Substitutions in a minibinder against a stress-response A/B barrel protein

The target was a stress-response A/B barrel domain-containing protein from Umbelopsis.

Target sequence: MTVVHVVLVKFKAEVGEAMKQELCNKVVSLKDVIPGIIKASAGKNFSDRSKGFEWGWVFEHTSKKDLDDYAVHPAHQEFVKLLGNYRTDILAFDYEI

Starting binder sequence: MSAEERREYLRQMMKKFFEMQQQIEEQGSDEEQRREMREHIRELRRLLRAYMESPSEEVRRMARSWYKGFESLAEEMERLLEELEQQQ

Structure prediction before any mutation:
């Protein structure tokens, strides 16, 4: 079954919009190097109902096993380490379709 | 081992590598921790190389996808471990 992986983030106050966009571009680019990603998108929140979460991304993975592989993939982990320098909060939400 | 068992084992080995990397980089290390990381890197290299030749296409694809990225990180960690050892 296809898995949808949703991530929302809050950034440190000093982080500029260009860096936020760059981080989103980097996470989406993982689709090009990590197997089992069907779709990837990222963007800035425009609604006022997001409890302060500013940006997010949505990935579709071919299976739960492919999501598990993604989680520990070196390219993803390098991104996680980089993101950790800029974010203050992160929320992940996963479901099958 | 089944293909799924091989994938899970490789995931756990990678997870442990990143946990130890974070510990060493953020909180420092003693001689035992540095030795443990070197051994883990050696074993994970061996495992990835072996799995790149697995009869399972799914295991081969996973290992090949990981290998280059892991090798880069392993080399950086080994350099850091050497630098830390020389500071003692």
């Amino acid at each position: 079954m296809t898995v949808v992986h949703v991530v929302l983030v809050k950034f440190k106050a000093e982080v500029g919009e260009a860096m936020k966009q760059e981080l989103c571009n980097k996470v989406v680019s993982l689709k090009d190097v990590i197997p089992g990603i069907i779709k990837a998108s990222a963007g800035k929140n425009f609604s006022d109902r997001s409890k302060g979460f500013e940006w997010g991304w949505v990935f579709e993975h071919t299976s739960k096993k492919d999501l598990d592989d993604y989680a520990v993939h070196p390219a993803h982990q390098e991104f996680v380490k980089l993101l950790g320098n800029y974010r203050t909060d992160i929320l992940a939400f996963d479901y099958e379709i | 081992m089944s293909a799924e068992e091989r994938r899970e084992y490789l995931r756990q080995m990678m997870k442990k590598f990143f946990e130890m990397q974070q510990q060493i980089e953020e909180q420092g290390s003693d001689e035992e921790q540095r030795r443990e990381m070197r051994e883990h890197i050696r074993e994970l290299r061996r495992l990835l190389r072996a799995y790149m030749e697995s009869p399972s296409e799914e295991v081969r694809r996973m290992a090949r996808s990981w290998y280059k990225g892991f090798e880069s990180l392993a080399e950086e960690m080994e350099r850091l471990l050497e630098e830390l050892e020389q500071q003692q």

All structures and binding outcomes described here were computed predictions, not measurements.

Trial 1 tested p.Arg11Asn + p.Trp66Ser. In the binder's first helix, Arg11 lay against target Asp68, Asp69 and Val72 and formed a salt bridge with Asp69; in its third helix, Trp66 covered target Val72, His73 and Pro74. Predicted affinity held, and the starting design remained the incumbent. Asn11 hydrogen-bonded to Asp69 and touched Val72, while Ser66 reached only Pro74. New contacts elsewhere, including a salt bridge from binder Glu8 to target Lys65, may have offset the losses.

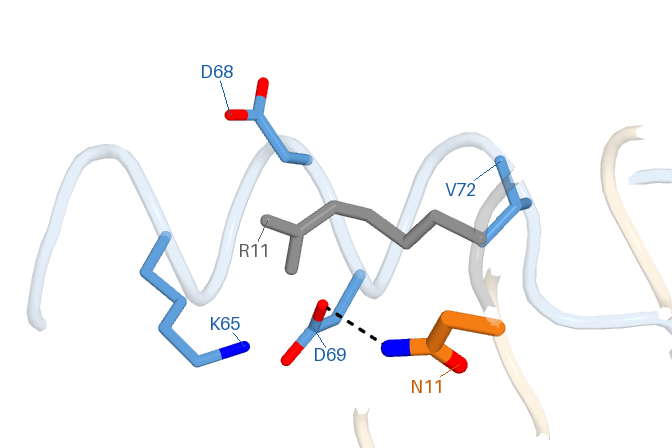
Position 11 in p.Arg11Asn with target Lys65, Asp68, Asp69 and Val72; close-ups show the old side chain in gray, the new in orange and target residues in blue. Dashes in these pictures mark polar contacts in a single prediction; some don't hold up in repeat predictions, and the text doesn't count them.

Trial 2 combined p.Glu4Ile + p.Ser65Ala. Glu4, in the first helix, formed a salt bridge with target Lys65; Ser65, in the third, rested on target Pro35 and hydrogen-bonded to His73. The variant was expected to bind less tightly than the incumbent. It could not be placed reliably on the target. Both substitutions removed polar groups that had partners, so either could have been responsible.

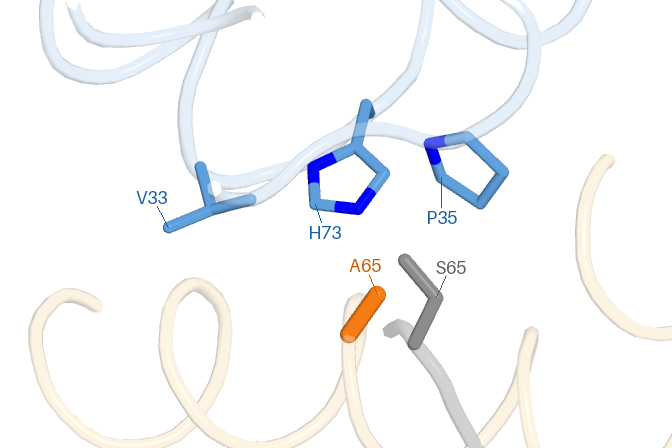
Substitution p.Ser65Ala with target Val33, Pro35 and His73.

Trial 3 introduced p.Ser65Leu + p.Trp66Gln, replacing the neighbours that together contacted target Pro35, Val72, His73 and Pro74. Modelled binding was greatly weakened, and no dependable pose emerged. Since the loss of Trp66 had been tolerated in trial 1, suspicion fell on the bulkier, nonpolar Leu65, although its effect was not isolated.

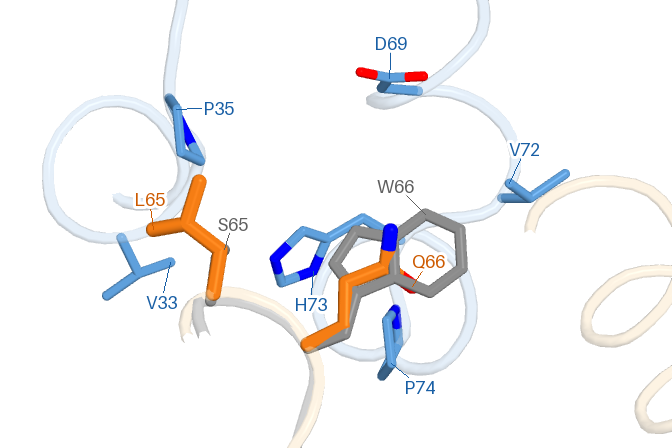
Substitutions p.Ser65Leu + p.Trp66Gln, overlaid on the earlier design's pose, with target Val33, Pro35, Asp69, Val72, His73 and Pro74.

Trial 4 made the change p.Ser65Asn + p.Phe70His in the third helix, where Ser65 bonded to target His73 and Phe70 only grazed Pro74. The predicted outcome was a steep decline, with the binder's position left uncertain. All three replacements of Ser65 had accompanied losses, suggesting a need for both small size and a hydroxyl, but each came with a second substitution.

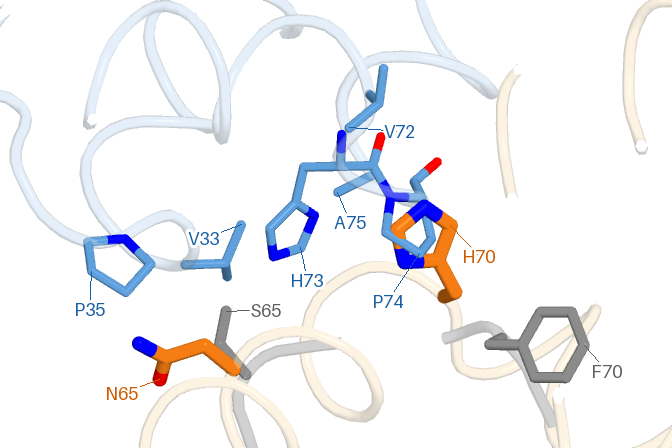
Substitutions p.Ser65Asn + p.Phe70His, superimposed on the earlier design's pose, with target Val33, Pro35, Val72, His73, Pro74 and Ala75.

Trial 5 examined p.Arg11Tyr + p.Phe70Ile, altering the arginine paired with target Asp69 and the phenylalanine at the edge of Pro74. The pair appeared to hurt predicted binding severely and yielded no trustworthy complex. A bulky aromatic ring may have fitted poorly beside target Asp68 and Asp69, though Ile70 could also have contributed.

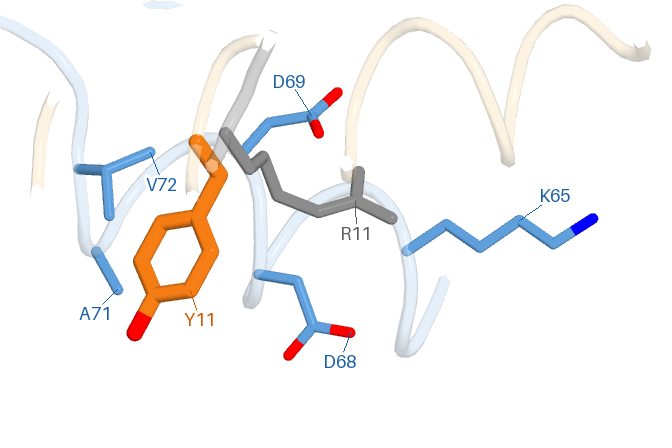
Substitution p.Arg11Tyr, placed on the earlier design's pose, with target Lys65, Asp68, Asp69, Ala71 and Val72.

Trial 6 tested p.Arg11Ile + p.Leu73Met. Arg11 bridged to target Asp69, and Leu73, in the third helix, leaned on target Pro74 and Glu78. Predicted affinity fell, and the starting design was again retained. Without a reliable pose, the cause was uncertain. Unlike arginine or the asparagine of trial 1, isoleucine offered Asp69 no side-chain hydrogen bond, but the effect of Met73 could not be separated.

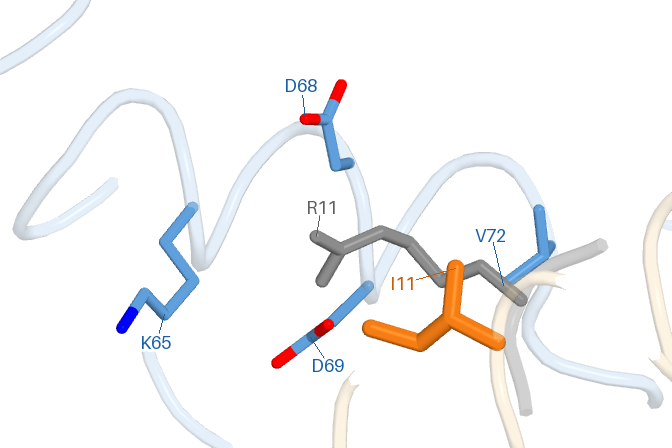
Substitution p.Arg11Ile with target Lys65, Asp68, Asp69 and Val72.

Trial 7 combined p.Ser2Thr + p.Gly69Pro. Ser2, in the N-terminal loop, had no lasting contact with the target, and Gly69, in the third helix, only brushed target Pro74. The variant was expected to bind more tightly and became the incumbent. Pro69 sat against target Pro74 and Ala75, and binder Phe70 also settled onto Pro74, while Thr2 stayed clear. Proline often disrupts helices, but here its ring plausibly filled a nonpolar gap; the substitutions were not tested separately.

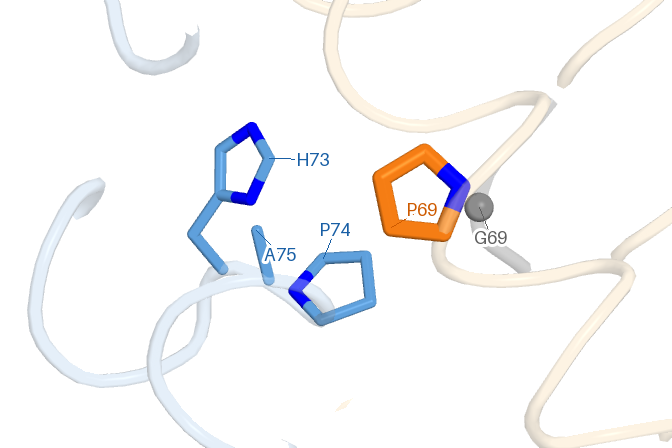
Substitution p.Gly69Pro with target His73, Pro74 and Ala75.

Trial 8 introduced p.Lys15Arg + p.Met62Leu. Lys15, in the first helix, made no consistent target contact, and Met62, in the third, lay against target Asp69. Modelled binding improved greatly, and both substitutions were carried forward. Arg15 only skimmed target Val72, whereas Leu62 touched Pro35 as well as Asp69. Binder Ser65 lost its backbone hydrogen bond to His73, and Trp66 left Val72. Nonpolar packing between leucine and Pro35 was a plausible source of the gain, though this trial could not establish it.

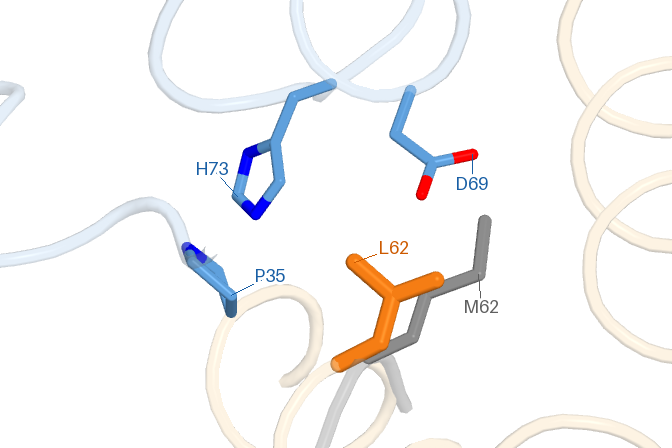
Substitution p.Met62Leu with target Pro35, Asp69 and His73.

Trial 9 made the single change p.Ser72Arg, at a third-helix serine that hydrogen-bonded to target Glu78 in the incumbent. The predicted outcome was an improvement, and the variant became the new incumbent. Arg72 formed a salt bridge with the same glutamate, probably adding charge attraction to what had been a neutral hydrogen bond.

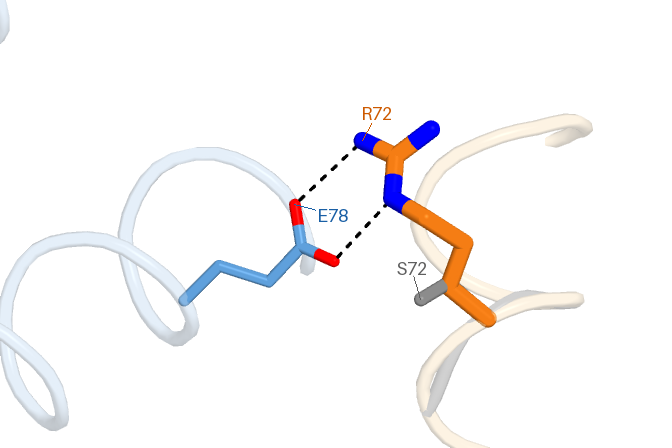
Substitution p.Ser72Arg with target Glu78.

Trial 10 examined p.Leu62Trp + p.Arg72Lys. Leu62 contacted target Pro35 and Asp69, and Arg72 paired with Glu78. The combination appeared to hurt predicted binding and was discarded. Trp62 spread across target Ile34, Pro35, Asp66, Asp69 and His73, and Lys72 kept the salt bridge, but binder Leu73 lost touch with Glu78. The broader contact did not explain the decline. The large indole may have crowded its acidic surroundings, or lysine may have paired less well than arginine.

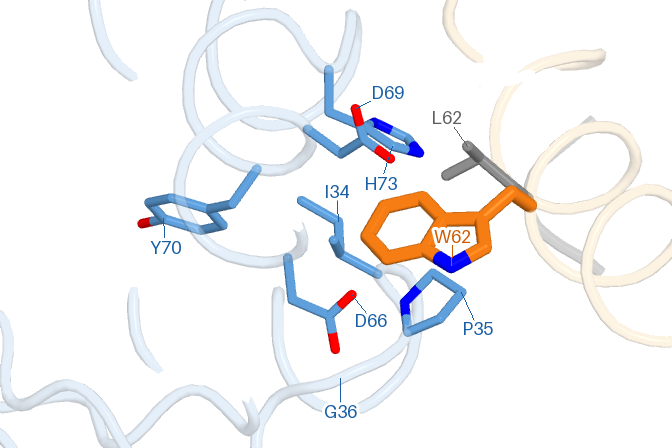
Substitution p.Leu62Trp with target Ile34, Pro35, Gly36, Asp66, Asp69, Tyr70 and His73.

Trial 11 tested p.Arg11Lys, at the arginine that spanned target Asp68, Asp69 and Val72. Predicted affinity fell, and Arg11 was kept. Lys11 formed salt bridges with both aspartates, but binder Arg7 lost its bridge to Asp66 and came close to the like-charged target Lys65, while Leu62 parted from Pro35. Positive charge alone was therefore insufficient, and the cost probably lay in these neighbouring shifts.

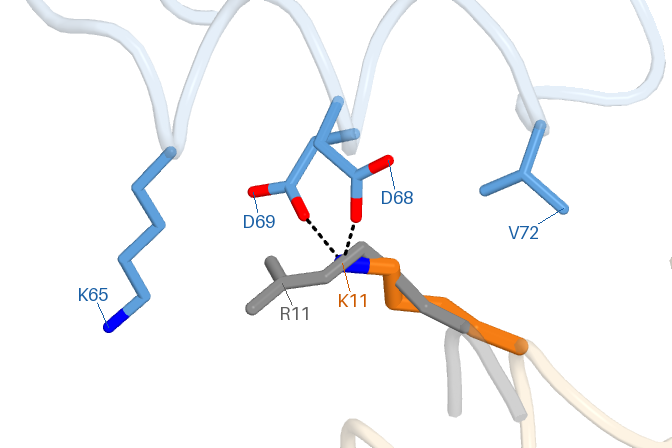
Substitution p.Arg11Lys with target Lys65, Asp68, Asp69 and Val72.

Trial 12 introduced p.Arg7Glu in the first helix, where Arg7 formed salt bridges with target Asp66 and Asp69. The variant was expected to bind far less tightly than the incumbent and was set aside. Glu7 paired with target Lys65, which binder Glu4 relinquished, and Arg11 lost contact with Asp68. The reversal thus sacrificed the aspartate bridges, merely exchanged partners at Lys65, and probably added repulsion near the acidic patch.

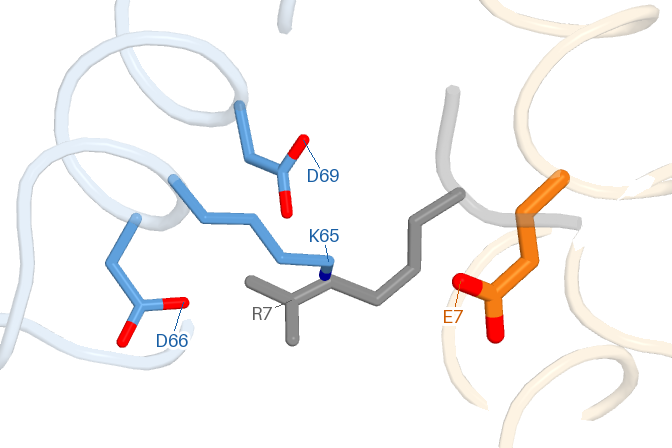
Substitution p.Arg7Glu with target Lys65, Asp66 and Asp69.

Trial 13 applied p.Arg7Gly to the same partner of target Asp66 and Asp69. Modelled binding was weakened, and the incumbent stood. Gly7 made no stable target contact, and binder Glu4 again lost Lys65. The milder decline than with glutamate was consistent with losing attraction without adding repulsion, although glycine might also have loosened the helix.

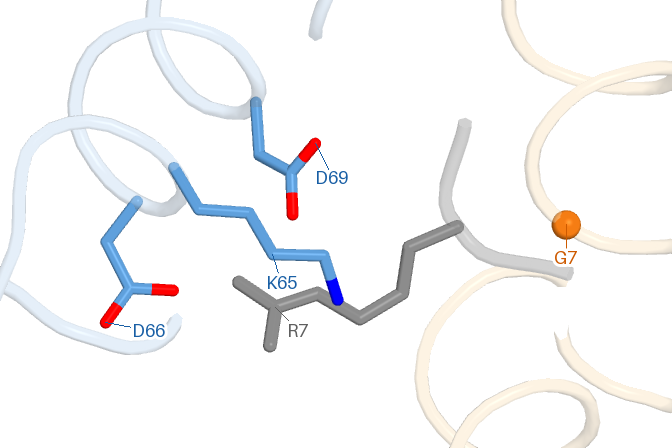
Substitution p.Arg7Gly with target Lys65, Asp66 and Asp69.

Trial 14 made the change p.Phe18Ile in the first helix, where Phe18 rested against target Val72 and Gln77. The predicted outcome was an improvement, and Ile18 was carried forward. It touched the same residues, while binder Arg72 gained packing against Glu78 and Leu62 lost contact with Asp69. The smaller, branched side chain may have let the binder seat better, but the contacts gave no clear explanation.

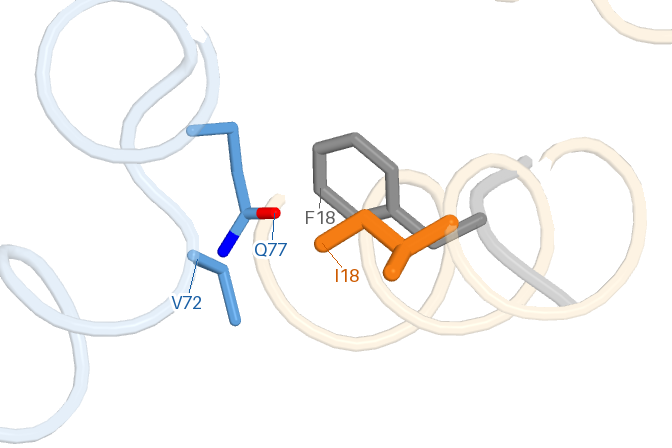
Substitution p.Phe18Ile with target Val72 and Gln77.

Trial 15 examined p.Arg15Lys, restoring the original residue where arginine made only marginal contact with target Val72. The change appeared neutral for predicted binding, and Arg15 stayed. Lys15 lay against Val72 with no other contacts altered. This suggested that Leu62 had supplied most of the gain in trial 8, although the background had since changed.

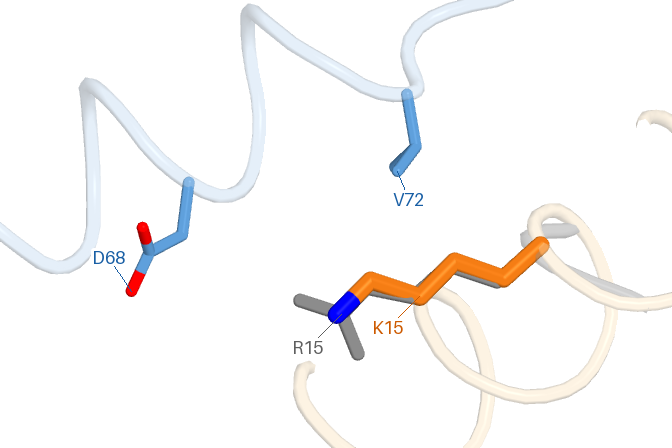
Substitution p.Arg15Lys with target Asp68 and Val72.

Trial 16 tested p.Arg7Glu in the incumbent carrying Ile18, where Arg7 still bridged target Asp66 and Asp69. Predicted affinity fell sharply, and the variant was not adopted. Glu7 again took over the Lys65 salt bridge from binder Glu4; binder Arg11 also approached the like-charged Lys65, and Leu62 left Pro35. The loss in both backgrounds supported a need for positive charge at position 7.

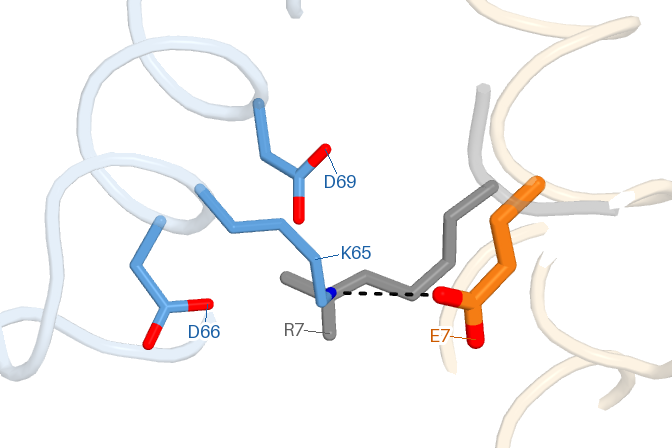
Substitution p.Arg7Glu with target Lys65, Asp66 and Asp69.

The best design was that of trial 14, carrying p.Ser2Thr + p.Lys15Arg + p.Phe18Ile + p.Met62Leu + p.Gly69Pro + p.Ser72Arg. It was predicted to bind far better than the starting design, with a confidently modelled interface.

Final binder sequence: MTAEERREYLRQMMRKFIEMQQQIEEQGSDEEQRREMREHIRELRRLLRAYMESPSEEVRRLARSWYKPFERLAEEMERLLEELEQQQ

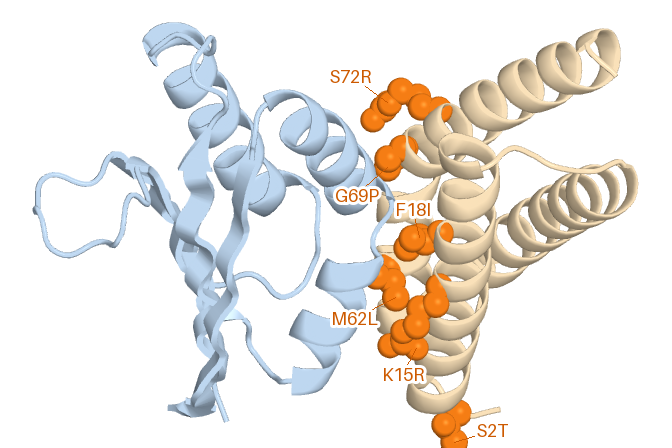
The whole final complex, with the target in pale blue, the binder in pale orange and side chains differing from the start as orange spheres.

Overall, the predictions favored a binder with nonpolar packing around target Pro35, Val72 and Pro74, flanked by complementary charges. They favored arginine at binder position 7 for target Asp66 and Asp69, at 11 for Asp69, and at 72 for Glu78. Binder Glu4 met target Lys65, and Glu25 and Glu76 met Lys81, though none was tested alone. The preferred packing residues were of modest size: Ile18 on target Val72 and Gln77 and, on evidence from paired substitutions, Leu62 on Pro35 and Pro69 on Pro74 and Ala75. Binder Met14, Trp66, Phe70 and Leu73 completed the cover of Pro74, and the small Ser65 hydrogen-bonded to His73. Position 15 accepted either lysine or arginine.

The predictions most clearly disfavored glutamate or glycine at position 7 and lysine at 11. Less certainly, because other substitutions accompanied them, they argued against replacing Ser65 or Phe70, against tyrosine or isoleucine at 11, and against tryptophan at 62.